Side-chain replacements in a minibinder against the molecular chaperone DnaJ

The target was the molecular chaperone DnaJ, possibly a single domain of it, with the sequence: MAYFSQEMKKAIAPKIKEICKKYDVKASLGVRHHSEVVLNIASGAIDFIANANEVMKNDPYAAADAREVKHNINVNQYHYEKHFSDKALDFLKEVLTVLNTGNYDKSDIQTDYFNVGFYVDVNIGKWDKPYVVTKK

The starting 65-residue minibinder had the sequence: MSAEDRAELREFLETLRAKGRYLSREVRRDILRKLRQKYEDGEPLAPFLSLVIYSIYRTARKARQ

All complexes were modeled, and the binding outcomes drawn from them are predictions, not measurements.

The first mutant carried S55T in binder helix 3, where the serine had formed a hydrogen bond with target H83. It was predicted to engage the target more strongly than the starting design. The threonine kept that bond and also nestled against target H79 and H83, although binder R29 lost a hydrogen bond to target S107. The added methyl group probably improved the fit against the histidines. This mutant became the reference, the design on which further replacements were made and judged.

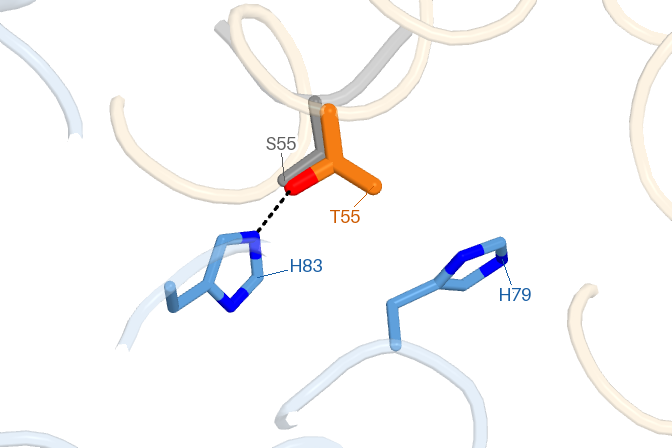
S55T beside target H79 and H83, with the old side chain in gray, the new one in orange and target residues in blue. These views use one predicted model apiece and draw its polar contacts as dashes; the discussion ignores those that don't recur across predictions.

R29M, in helix 2, replaced an arginine that lay against target F114. Predicted affinity was essentially unchanged. The methionine made no lasting contact, while binder I53 reached target R67 and binder R61 lost a hydrogen bond to the backbone of target Y61. The F114 contact was apparently dispensable or compensated, and the reference kept R29.

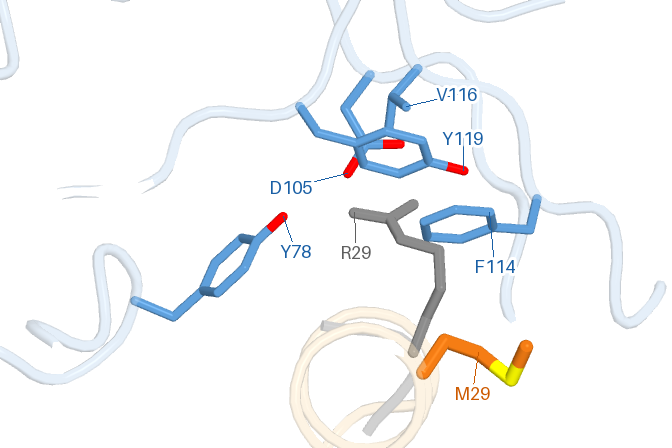
R29M with target Y78, D105, F114, V116 and Y119.

R33L changed a helix 2 arginine that formed salt bridges with target E36 and D121 and rested on target Y119. Modeled association was strongly disfavored relative to the reference, and no reliable binding mode emerged. Leucine, shorter and uncharged, presumably left these acidic strand residues without a partner.

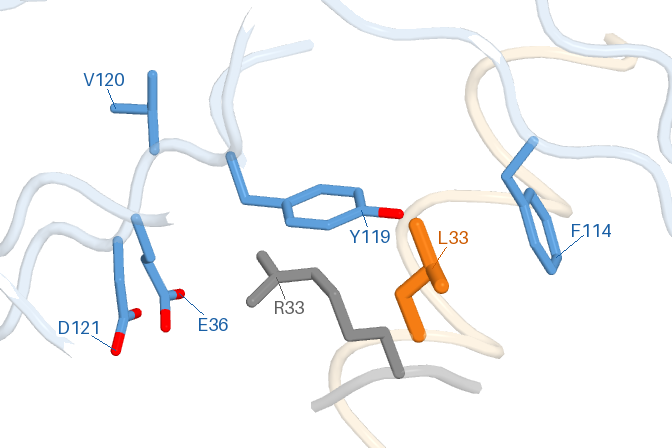
R33L with target E36, Y119 and D121.

E43H lay in the loop between helices 2 and 3, where the glutamate leaned against target W127. The mutant was predicted to engage the target far less strongly than the reference and could not be placed with confidence. The W127 contact alone did not explain so large an effect; the glutamate's charge or its influence on loop shape may have mattered.

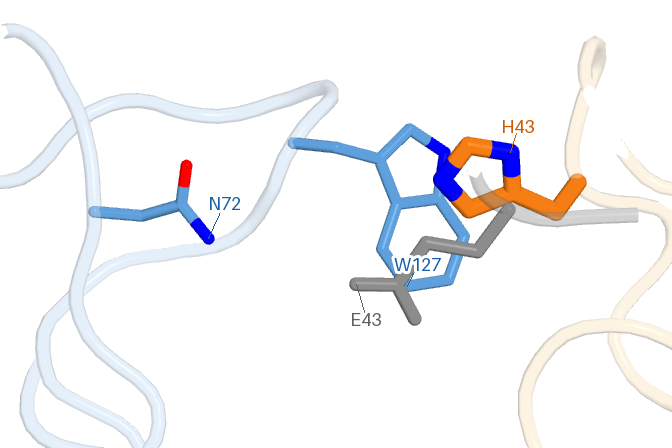
E43H with target N72 and W127.

K34R altered a helix 2 lysine that lay along target N74 and hydrogen-bonded to both N74 and the backbone of target V75. Computed affinity was lower. The arginine still bonded to N74 but traded V75 for the backbone of target V120 and a salt bridge with target D121, while binder Y54 lost its packing against target D59. Positive charge evidently did not suffice, perhaps because lysine's compact amino group fitted the original site better.

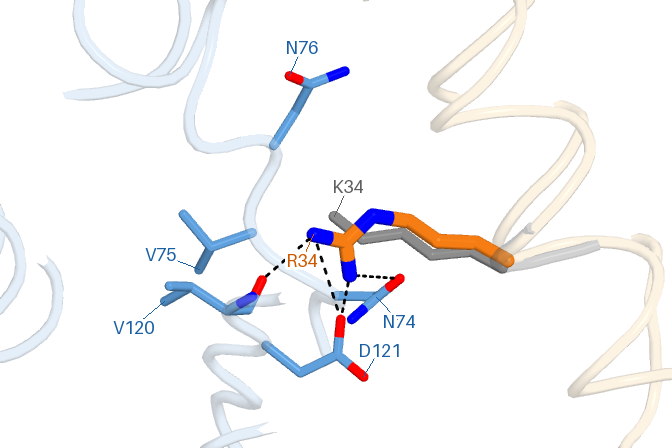
K34R with target N74, V75, V120 and D121.

D30I replaced a helix 2 aspartate that sat against target Y78. Predicted association was heavily disfavored relative to the reference, with no well-defined complex. The contacts offered no clear cause, though a branched, nonpolar side chain may have fitted poorly among the charged groups on this face of the helix.

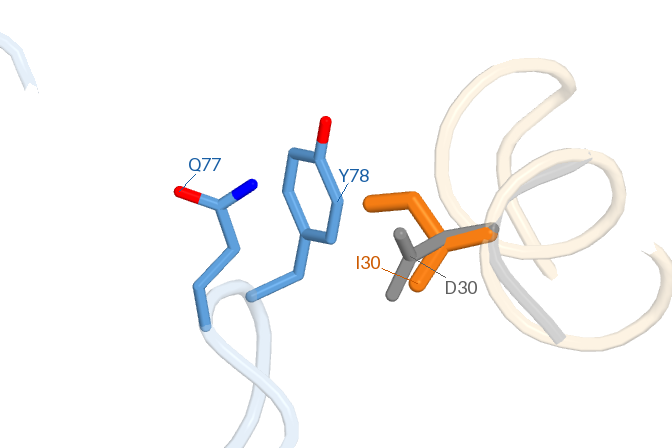
D30I laid onto the reference pose, with target Q77 and Y78.

K34N put an asparagine in place of the lysine bonded to target N74 and V75. In the model, this mutant engaged the target less strongly than the reference. The asparagine held no persistent contact and the binder shifted, separating its R25 from target D112, its E26 from the like-charged target D105 and its R29 from target F114. The side chain was probably too short to reach the lysine's partners.

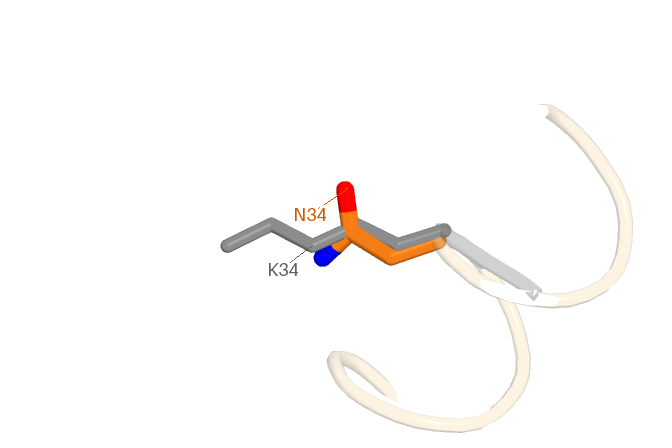
K34N, with the reference binder laid onto the mutant's pose.

F48T, in helix 3, replaced a phenylalanine that pressed against target N74. Predicted affinity fell. The threonine only grazed N74, and binder K34 lost its hydrogen bond to that residue. The ring may therefore have both covered N74 and held it in position for the lysine.

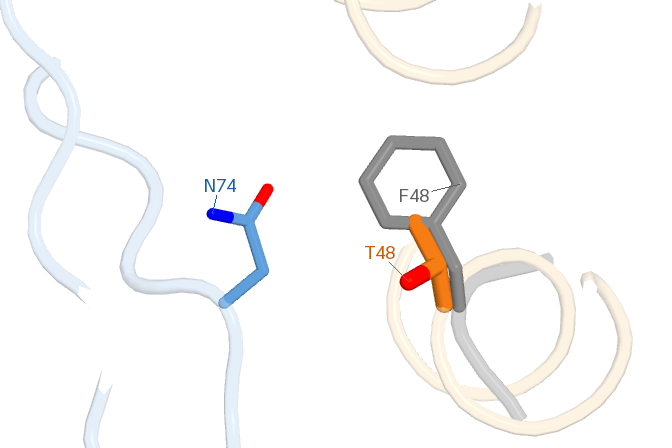
F48T with target N74.

K34M exchanged the lysine at target N74 and V75 for an uncharged side chain of similar shape. Computed association was disfavored relative to the reference. The methionine found no stable partner, and the binder adopted a different pose. This suggested that length was not enough without the hydrogen-bonding amino group.

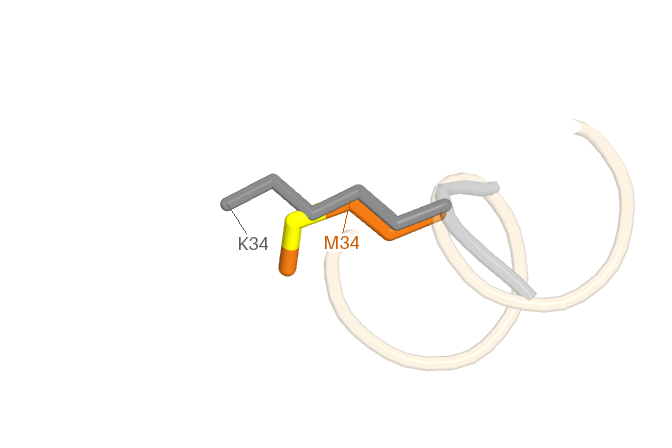
K34M, with the reference binder laid onto the mutant's pose.

K38Y replaced another helix 2 lysine, which also touched target N74. The mutant was predicted to engage the target about as strongly as the reference. The tyrosine hydrogen-bonded to N74, and binder I53 and R61 gained contacts with target R67 and A62, respectively. Binder R25, however, lost its salt bridge with target D112, and binder Y54 its packing against target D59. Gains and losses seemingly canceled, and K38 was retained.

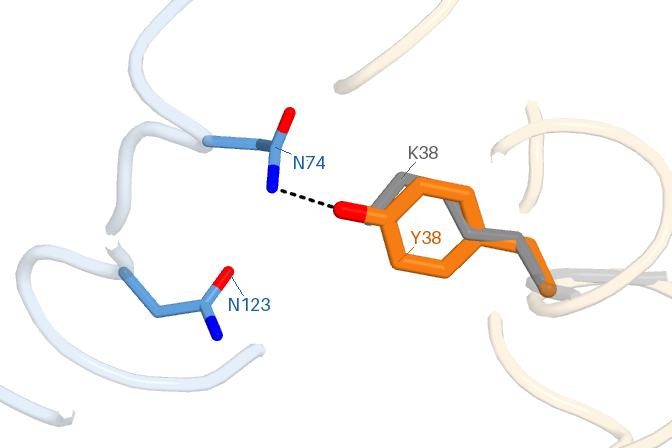
K38Y with target N74 and N123.

R33N placed a small polar residue where arginine had bridged target E36 and D121. Modeled affinity was much lower, and the binder had no dependable placement. Together with R33L, this implied that the site needed arginine's reach, its charge or both, and that polarity alone was no substitute.

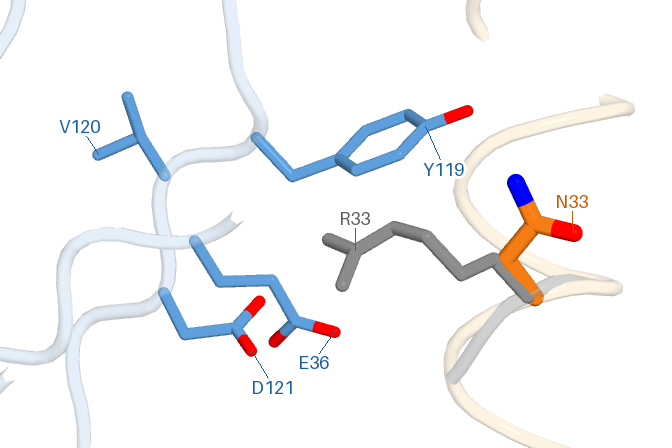
R33N laid onto the reference pose, with target E36, Y119, V120 and D121.

F48R substituted arginine for the ring that covered target N74. Predicted association was strongly disfavored relative to the reference, and no convincing complex formed. As with F48T, the likely cause was loss of a broad nonpolar surface, here perhaps compounded by another positive charge at a site shared with binder K34 and K38.

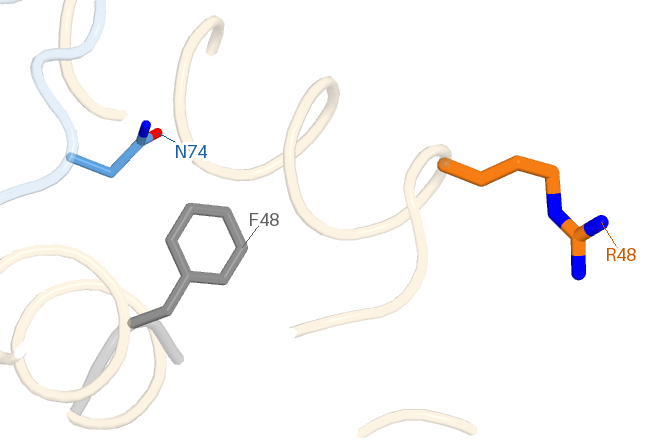
F48R laid onto the reference pose, with target N74.

K19D reversed the charge of a helix 1 residue that had no regular contact with the target. Computed affinity was much higher. The aspartate made no lasting contact either, and binder R61 lost its hydrogen bond to the backbone of target Y61, so the contacts did not explain the result. Long-range electrostatics or an effect on the binder's own fold may have contributed. K19D joined S55T in the reference.

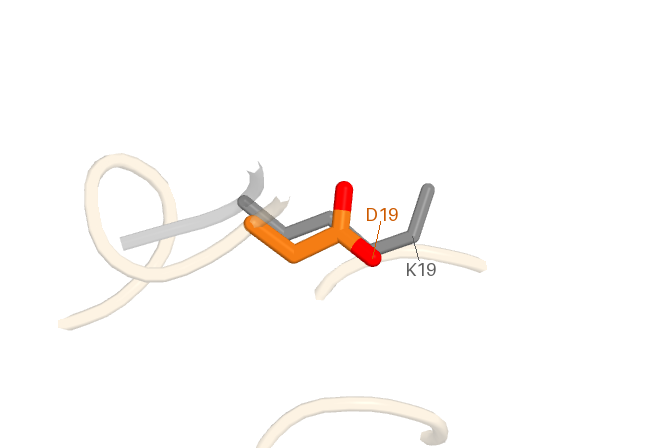
K19D on the binder, with no target residue near enough to be drawn.

K34T introduced a short, branched residue in place of the lysine that bonded to target N74 and V75. The mutant was predicted to engage the target far less strongly than the updated reference, and its position was uncertain. Like the other replacements at this site, threonine presumably could not reproduce the lysine's combination of reach and hydrogen-bond geometry.

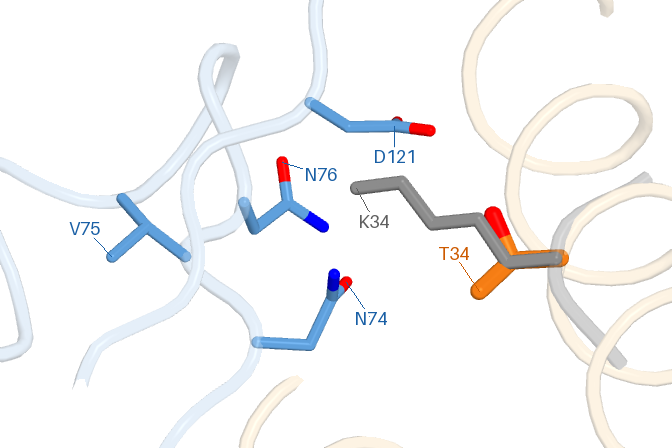
K34T laid onto the reference pose, with target N74, V75, N76 and D121.

K62W, near the end of helix 3, replaced a lysine that lay against target Y61. Predicted affinity dropped sharply, and no trustworthy binding mode was obtained. The contacts gave little explanation, but a bulky, rigid indole may not have fitted beside this target loop as the flexible lysine had.

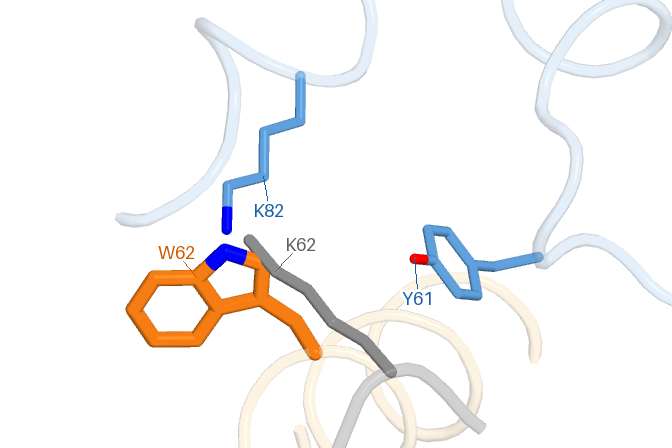
K62W with target Y61 and K82.

R58S shortened a helix 3 arginine that touched target D59, Y61, A62 and K82, forming a salt bridge with D59 but lying close to the positive charge of K82. Modeled association was favored over the reference. The serine hydrogen-bonded to both D59 and K82 and stayed snug against K82. Binder L23 reached target H79 and binder R61 regained its bond to the backbone of target Y61, while binder T55 lost its packing against target H83. Exchanging charge repulsion for a hydrogen bond probably outweighed the lost salt bridge. R58S was carried into the reference.

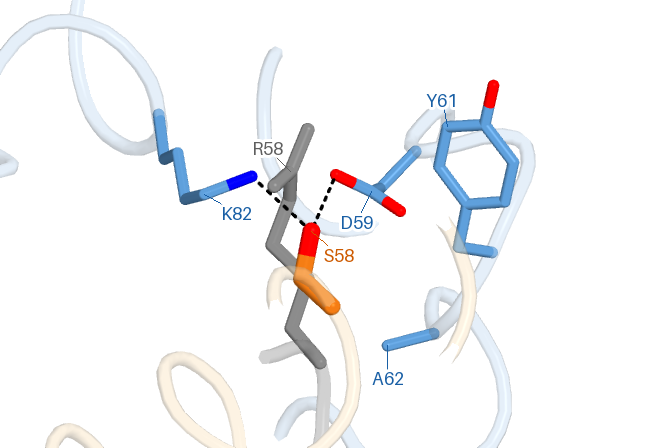
R58S with target D59, Y61, A62 and K82.

E26A replaced a helix 2 glutamate that sat near the like charge of target D105. The mutant was predicted to engage the target about as strongly as the reference. The alanine touched target Y78, and its backbone hydrogen-bonded to target D108. Any repulsion from D105 had presumably been mild, and the replacement was not kept.

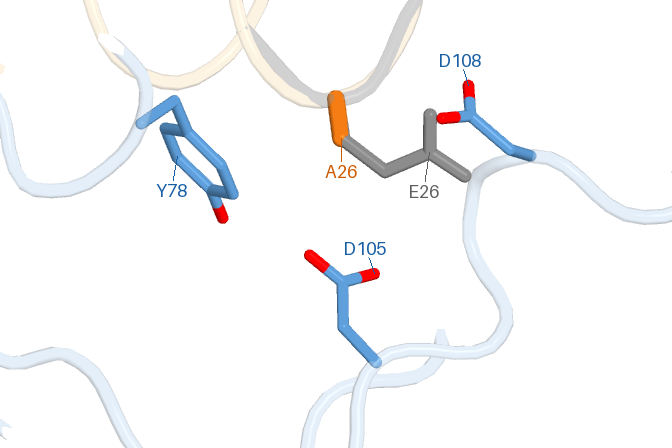
E26A with target Y78, D105 and D108.

The best design overall, K19D+S55T+R58S, was predicted to bind far more strongly than the starting design, with a confidently modeled interface. Its sequence was: MSAEDRAELREFLETLRADGRYLSREVRRDILRKLRQKYEDGEPLAPFLSLVIYTIYSTARKARQ

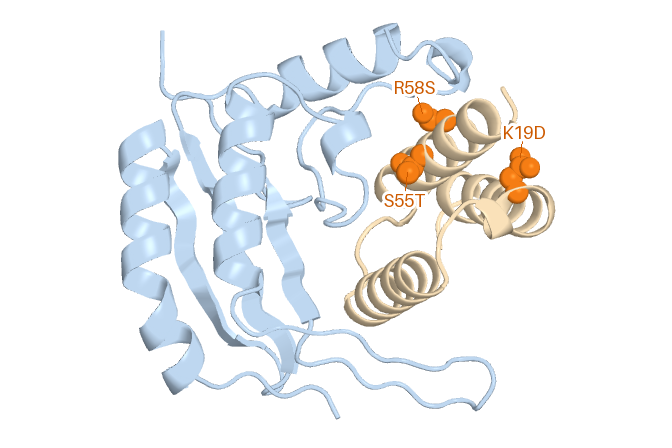
The final complex, with the target in pale blue, the binder in pale orange and the side chains of K19D+S55T+R58S as orange spheres.

Against this target, the predictions favored a helix 2 with arginine at 33 to pair with target E36 and D121, and lysine at 34 to bond with target N74 and the V75 backbone. In helix 3 they favored phenylalanine at 48 over target N74, threonine at 55 beside target H79 and H83, and a small, neutral hydrogen-bonding residue such as serine at 58, between target D59 and K82. They also preferred binder D19, D30, E43 and K62 to the alternative compared at each, for less certain reasons. Binder L51 and Y54 lay against target M56 and H83 but were not varied, while positions 26, 29 and 38 each tolerated the replacement tried. The predictions argued against shortening or neutralizing binder R33, exchanging K34 even for arginine, giving up the ring at 48, putting tryptophan at 62, and placing a long, positive side chain at 58 next to target K82.